# A nanobody against a phage tail fiber protein

The surface covered by this nanobody lay near the N terminus of a phage tail fiber protein from Enterobacteriaceae. It consisted of loops and a short helix, with exposed aromatic rings set among acidic side chains. Structures and effects on binding were all computed, and none was measured.

Target sequence: MLTLKNITRYIPEFPADFPDVVWLQTEDGLDWYYHRARFADDTVKICYDKTGLIRSFSTDVQHLSPEGFSVTEVSPASIPEGMKDPAGWCWDGKKIKPVTTVVTTRTRAELLADLARLQAEIESLKD

Starting nanobody: QVQLVESGGGLVQAGGSLRLSCAASGYTDDIYAMGWFRQAPGKEREGVAAMFLLGGTTLYADSVKGRFTISRDKGKNTVYLQMDSLKPEDTATYYCAAGEGGFTRDSSVQWGQGTQVTVSS

Predicted starting complex, target first:
């Protein structure tokens, strides 16, 4: 299983002279356009954000827009039957799961802590 | 180290064709791409075509799309530039380039000495 993480813009020394290309590299410095060829032809490539939300997926990695995201590959058998589009699905590093399952695991205490933090931030902006 | 040997330049009439070759020798194990650049007198060097050696992805300048074709021999570190429908504007010194280091942050580029292409009207 190949994962190309946290893809951002850069300018390589070569072949950077092609102005129609927005060059992309992984956080560990691998060029996206070259290293995407390492993905297997028969896998599904999943594009996901830093929270794990799936933004796109395709059997053809060339159909993905990876800037600002990470890309991993899974077997087709790992794709849930209900996943017709990426909305409502997340990647946890091993499996594709519904977002509502992930969201519903937050505790009341965690939600109250977030609320208190936001309230304090709002109060600091008074006057 | 990688050494690049270019050949195939010359003088041709407009509408004609030329085929450039670039052979890479020496330490070639981690070459990730090979390609062609050109520079005409008084102009900036510009990319013409490039090919990734893994997967075979090709890149072309808009000015040469449909007229030039980059290719390689299977399993070899020799790339070719087939230049068809040549125009006087294609007149330039053509340089081969090779990217080394597996297309990582430690990658570097080697350049050939260039071969002249002159297209007369």
């Amino acid at each position: 299983m190949l994962t190309l993480k946290n893809i951002t813009r850069y300018i390589p020394e070569f072949p950077a002279d092609f102005p129609d290309v927005v060059w992309l590299q992984t956080e560990d410095g691998l060029d996206w356009y070259y290293h995407r060829a390492r993905f297997a032809d028969d896998t599904v490539k999943i594009c996901y954000d830093k929270t794990g939300l799936i933004r796109s997926f395709s059997t053809d990695v060339q159909h993905l827009s990876p800037e600002g995201f990470s890309v991993t590959e899974v077997s087709p058998a790992s794709i849930p039957e209900g996943m017709k589009d990426p909305a409502g699905w997340c990647w946890d590093g091993k499996k594709i799961k519904p977002v509502t399952t992930v969201v519903t695991t937050r505790t009341r205490a965690e939600l109250l802590a977030d609320l208190a933090r936001l309230q304090a931030e709002i109060e600091s902006l008074k006057d | 180290q990688v050494q690049l040997v270019e050949s195939g330049g010359g003088l041709v009439q407009a509408g004609g064709s030329l085929r450039l070759s670039c052979a890479a020798s020496g330490y070639t194990d981690d070459i990730y791409a090979m390609g062609w650049f050109r520079q005409a007198p008084g102009k900036e060097r510009e990319g013409v075509a490039a090919m990734f050696l893994l997967g075979g992805t090709t890149l072309y300048a808009d000015s040469v799309k449909g007229r030039f074709t980059i290719s390689r021999d299977k399993g070899k570190n020799t790339v070719y530039l087939q230049m068809d429908s040549l125009k006087p504007e294609d007149t330039a010194t053509y340089y081969c380039a090779a990217g080394e280091g597996g297309f990582t942050r430690d990658s570097s580029v080697q350049w050939g000495q260039g071969t002249q292409v002159t297209v007369s009207s």

Residues are numbered sequentially along each chain, not by an antibody scheme. At the start, the nanobody's CDR1 and framework met target Phe14, CDR2 covered target Pro15, Phe18, Trp23, Tyr33 and Tyr34, and CDR3 reached the loop leading into the helix. Every substitution was made in the nanobody, and each variant was compared with the baseline, the best design up to that point.

## Thr57Phe and Gly102Lys

Thr57Phe and Gly102Lys together were predicted to boost binding, and they became the baseline. In CDR2, Thr57 had lacked a steady partner, whereas phenylalanine lay against target Tyr33, plausibly burying nonpolar surface. In CDR3, lysine kept glycine's backbone hydrogen bond to target His35. Neither substitution could be credited alone.

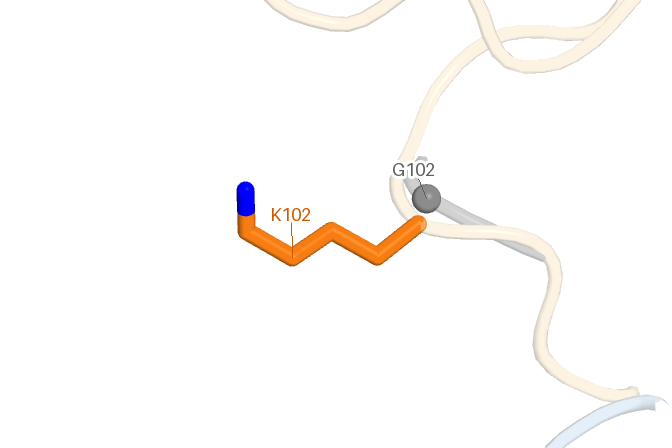
Gly102Lys, with the old residue gray and the new orange; target residues, blue in these close-ups, are too distant to appear here. The close-ups each come from a single predicted structure, whose polar contacts are dashed; the text follows the consensus of the predictions, so the two can differ.

## Leu54Phe and Lys102Tyr

With Leu54Phe and Lys102Tyr, the variant ranked far worse and was dropped. Leu54 in CDR2 had rested on target Tyr34 and Ala37, and Lys102 had bonded to target His35. The variant could not be placed reliably on the target, leaving the responsible substitution unclear.

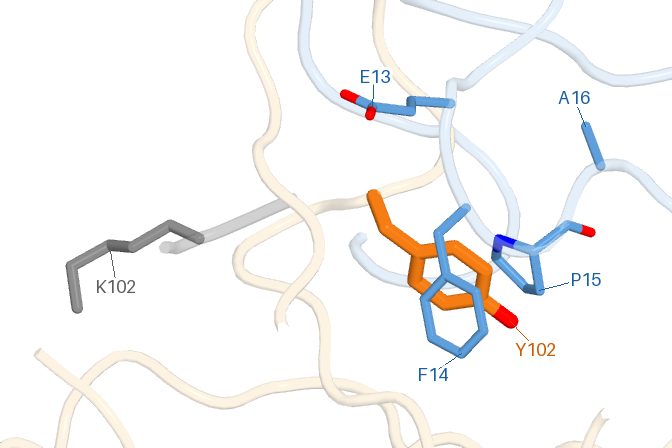
Lys102Tyr, overlaid on the earlier design's pose, with target Glu13, Phe14, Pro15 and Ala16.

## Ile31Asp, Ala33Ile and Leu54Phe

Combining Ile31Asp, Ala33Ile and Leu54Phe improved predicted binding, and all three were carried forward. In CDR1, aspartate hydrogen-bonded to target Tyr34, where isoleucine had found no lasting contact. Ile33 kept alanine's contact with target Phe14 and added Trp23. Phe54 extended beyond target Tyr34 and Ala37 to Arg38.

Fuller packing and the new bond may have outweighed the contacts lost by nanobody Tyr32, although the contributions were not separable.

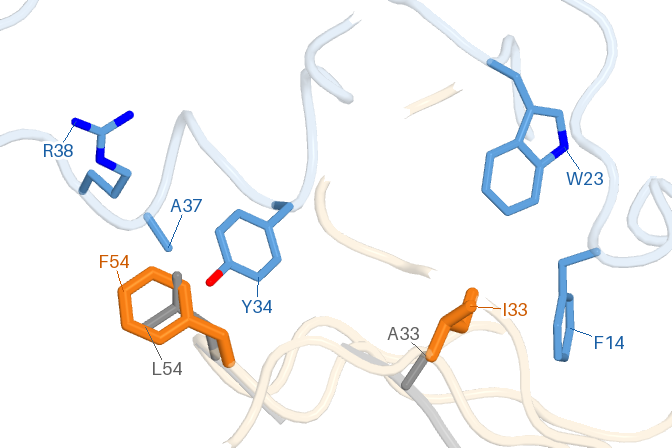
Leu54Phe and Ala33Ile with target Phe14, Trp23, Tyr34, Ala37 and Arg38.

## Lys102Tyr

On its own, Lys102Tyr was expected to hurt binding badly, so lysine stayed. In this baseline it lay along target Tyr34 and His35 while its backbone bonded to target Asp31 and His35. Tyrosine only grazed the area, and nanobody Thr104 lost hydrogen bonds to target Gln25 and Gly29. A rigid ring probably could not fit where the flexible lysine had, unseating CDR3.

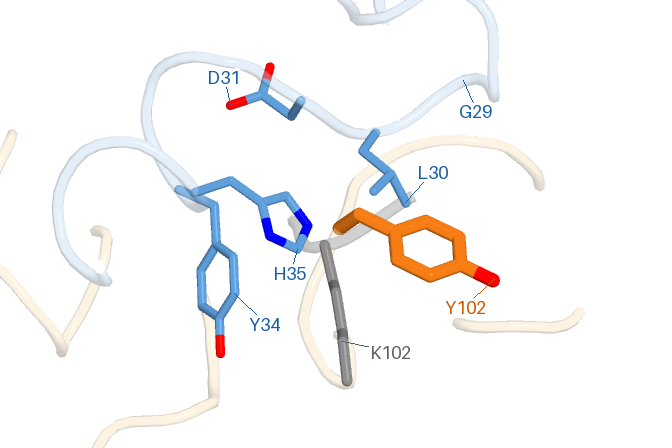
Lys102Tyr with target Gly29, Leu30, Asp31, Tyr34 and His35.

## Leu59Trp

Leu59Trp greatly diminished predicted binding and was discarded. This CDR2 leucine had nestled against target Phe18, Val21 and Trp23. With tryptophan, no dependable binding arrangement emerged, suggesting that the indole was too large for this hydrophobic patch.

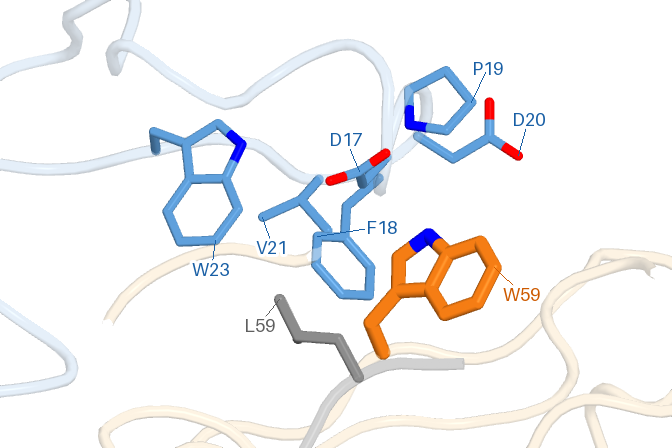
Leu59Trp with target Asp17, Phe18, Pro19, Asp20, Val21 and Trp23.

## Ile33Trp and Leu59Phe

The modelled interface deteriorated sharply with Ile33Trp and Leu59Phe, and neither was kept. Trp33 retained target Phe14 but lost Trp23, while Phe59 retained target Phe18 and Trp23 but lost Val21. Nanobody Lys102 also lost its backbone bonds. Either ring may have held the surfaces apart, since greater bulk brought less contact at both positions.

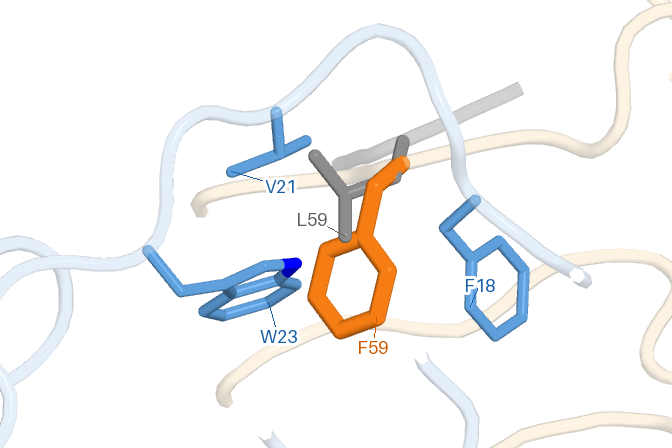
Leu59Phe with target Phe18, Val21 and Trp23.

## Phe52Tyr

Phe52Tyr ranked better and entered the baseline. The CDR2 ring still sat against target Trp23, Asp31, Tyr33 and Tyr34, but it now also hydrogen-bonded to that aspartate. The added hydroxyl probably explained the gain, supplying a partner for the carboxylate while preserving the aromatic packing.

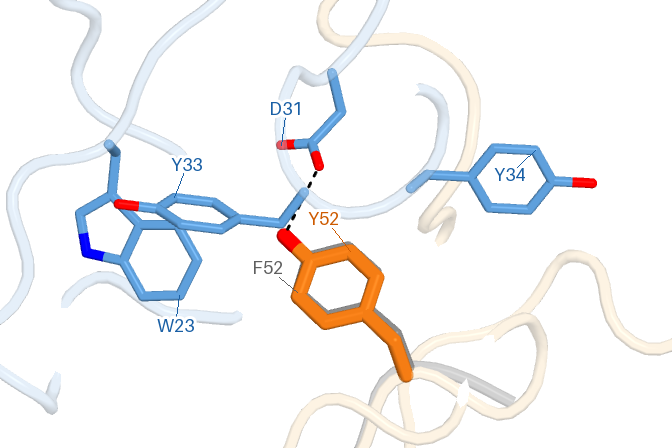
Phe52Tyr with target Trp23, Asp31, Tyr33 and Tyr34.

## Lys102Tyr and Ser107Gly

Pairing Lys102Tyr with Ser107Gly was predicted to diminish binding severely, and the baseline stood. Lys102 had engaged target Asp31, Tyr34 and His35, and Ser107 in CDR3 had touched target Glu13. The variant's placement was too uncertain to assign new contacts. Tyrosine's earlier showing made it the likelier cause, though glycine may have contributed.

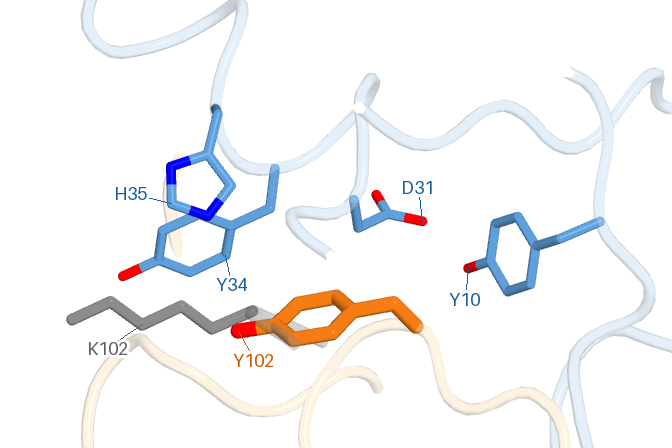
Lys102Tyr, overlaid on the earlier design's pose, with target Tyr10, Asp31, Tyr34 and His35.

## Asp106Arg

Asp106Arg left predicted binding essentially unchanged and was not adopted. Aspartate at this CDR3 position had made no consistent contact. Arginine formed a salt bridge with target Asp31, hydrogen-bonded to target Tyr10 and the Phe14 backbone, and lay against Phe14. Meanwhile, nanobody Lys102 stopped packing against target His35. That loss, or the cost of desolvating charges, may have offset the gains, but the contacts alone did not explain the tie.

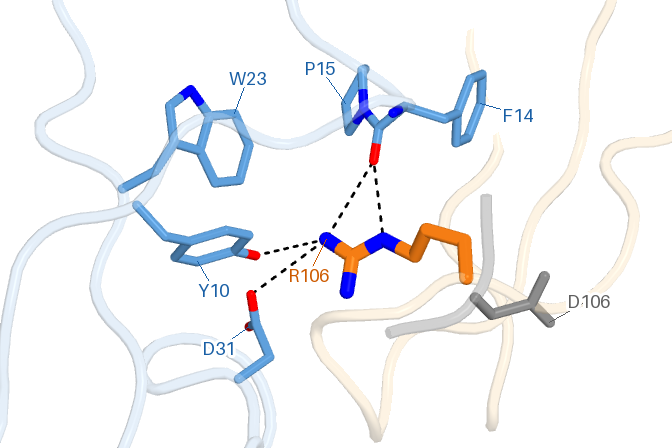
Asp106Arg with target Tyr10, Phe14, Pro15, Trp23 and Asp31.

## Lys102Tyr with Tyr52 present

Made alone in the Tyr52 baseline, Lys102Tyr ranked much worse and was set aside. Lysine's backbone bonds and its packing against target Tyr34 and His35 gave way to a glancing contact with target Asp31. Nanobody Thr104 again lost its bond to target Gln25, consistent with the ring displacing the surrounding loop.

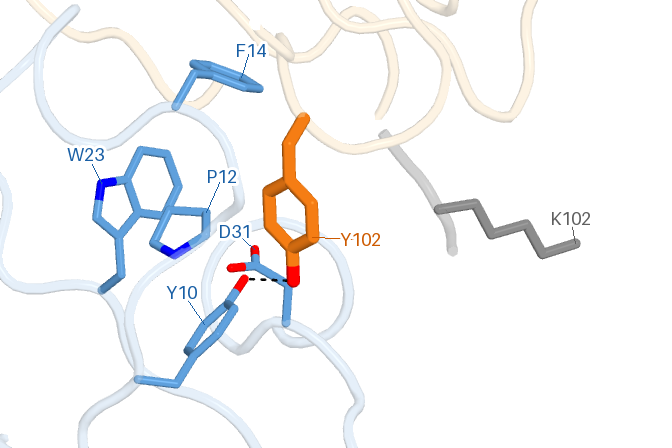
Lys102Tyr, with the old binder overlaid on the new pose, beside target Tyr10, Pro12, Phe14, Trp23 and Asp31.

## Leu59Gly and Ser107Asn

Leu59Gly with Ser107Asn was expected to hurt binding greatly, and both were rejected. The complex could not be modelled with confidence. Glycine removed the side chain covering target Phe18, Val21 and Trp23, a plausible cause, but replacing the serine beside target Glu13 could also have mattered.

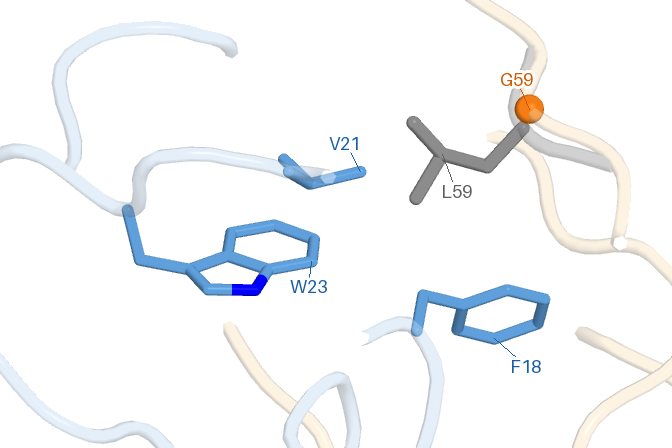
Leu59Gly, overlaid on the earlier design's pose, with target Phe18, Val21 and Trp23.

## Ile33Tyr

Predicted binding was strongly reduced by Ile33Tyr, so isoleucine remained. In this baseline it touched target Phe14 and Pro15, whereas tyrosine reached only Phe14. Nanobody Asp31 also ceased packing against target Tyr34. Together with the tryptophan variant, this suggested a space better suited to a compact aliphatic group than to a ring.

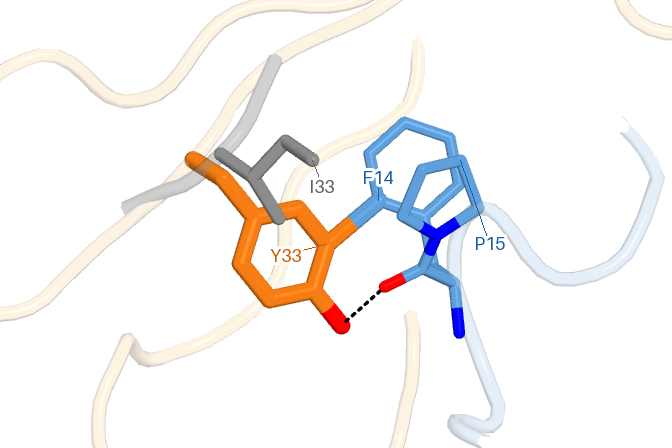
Ile33Tyr with target Phe14 and Pro15.

## Gly55Ser and Phe57Thr

The variant carrying Gly55Ser and Phe57Thr ranked far worse and went no further. It yielded no trustworthy complex. In CDR2, Gly55 had just brushed target Ala37, and Phe57 had rested on target Tyr33. Losing that ring contact or restricting the glycine backbone might have been responsible, although threonine had been tolerated in the starting design.

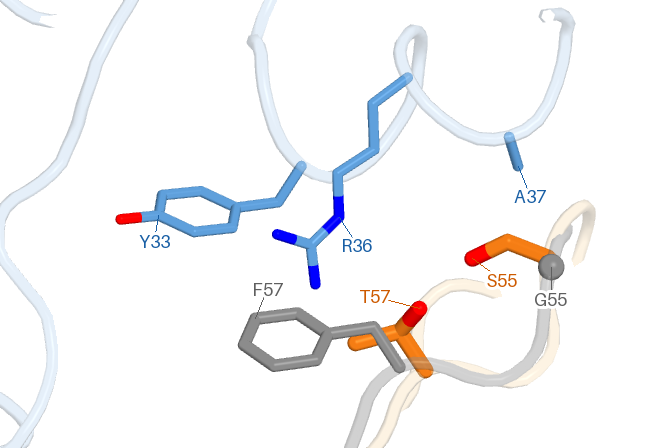
Phe57Thr and Gly55Ser with target Tyr33, Arg36 and Ala37.

## Asp31Arg, Gly101Asn and Ser107Gly

With Asp31Arg, Gly101Asn and Ser107Gly, the modelled interface deteriorated markedly, and the baseline was retained. Arginine scarcely met target Tyr34, to which aspartate had bonded, and Gly107 lost serine's contact with target Glu13. In CDR3, Gly101 had only skimmed target Asp31 and Tyr34; asparagine pressed against that aspartate and bonded to target Tyr10. However, neighboring Lys102 lost its backbone bonds. The new contacts apparently could not compensate, though no single substitution could be blamed.

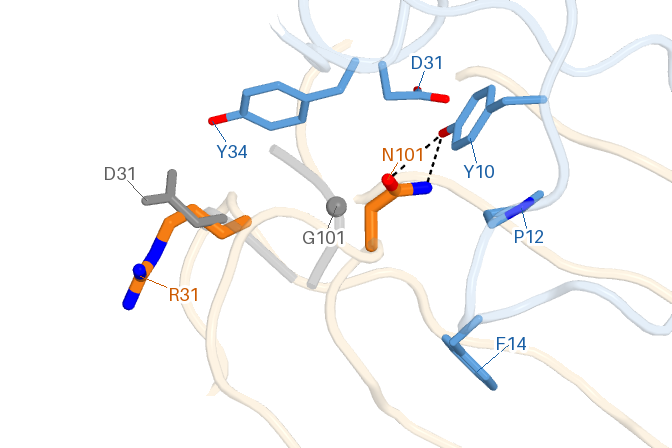
Gly101Asn and Asp31Arg with target Tyr10, Pro12, Phe14, Asp31 and Tyr34.

## Tyr52Asp

Tyr52Asp was predicted to diminish binding drastically and was not retained. No convincing placement was found for the variant. Aspartate removed the ring that had met target Trp23, Tyr33 and Tyr34, and it probably set a repelling charge beside target Asp31, tyrosine's hydrogen-bond partner.

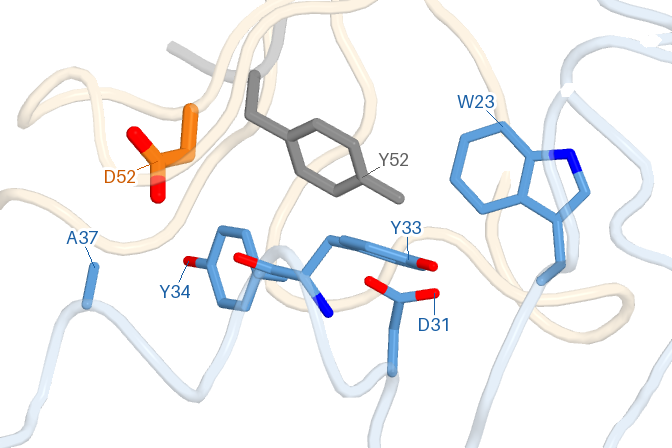
Tyr52Asp with target Trp23, Asp31, Tyr33, Tyr34 and Ala37.

## The resulting design

The best design was the baseline established by Phe52Tyr, which also carried Ile31Asp, Ala33Ile, Leu54Phe, Thr57Phe and Gly102Lys. It ranked far better than the start, and its interface was predicted with confidence.

Final nanobody: QVQLVESGGGLVQAGGSLRLSCAASGYTDDDYIMGWFRQAPGKEREGVAAMYLFGGFTLYADSVKGRFTISRDKGKNTVYLQMDSLKPEDTATYYCAAGEGKFTRDSSVQWGQGTQVTVSS

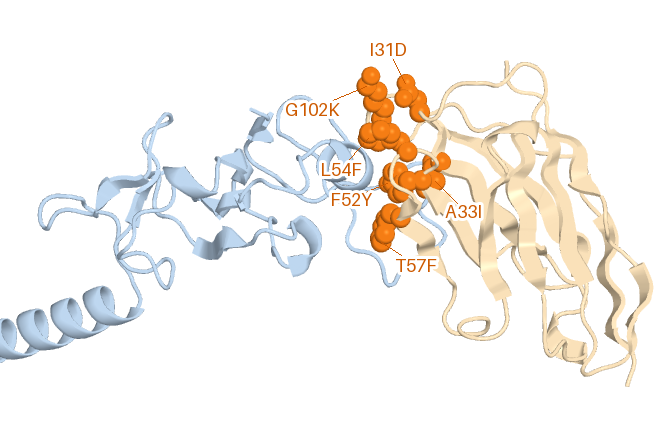
The whole final complex, with the target pale blue, the nanobody pale orange and the side chains that differ from the start as orange spheres.

## What this target wants

The predictions favored a closely fitted hydrophobic center. On the nanobody, that meant compact aliphatic side chains: Ile33 against target Phe14 and Pro15, and Leu59 against target Phe18, Val21 and Trp23. Position 52 favored tyrosine, whose ring met the target's aromatic cluster while it bonded to target Asp31. Nanobody Phe54, Phe57 and Asp31 complemented the target helix, although each was gained only in combination.

In CDR3, the models favored flexible Lys102, with its backbone bonded to target Asp31 and His35, and Thr104 bonded to target Gln25 and Gly29. The framework contributed Phe37 against target Phe14 and Phe18, and a salt bridge from Arg45 to target Asp17.

The predictions argued against large rings at nanobody positions 33 and 59, tyrosine at 102 and aspartate at 52, and probably against removing the side chain at 59. Extra polar contacts brought no predicted advantage in variants that disturbed Lys102.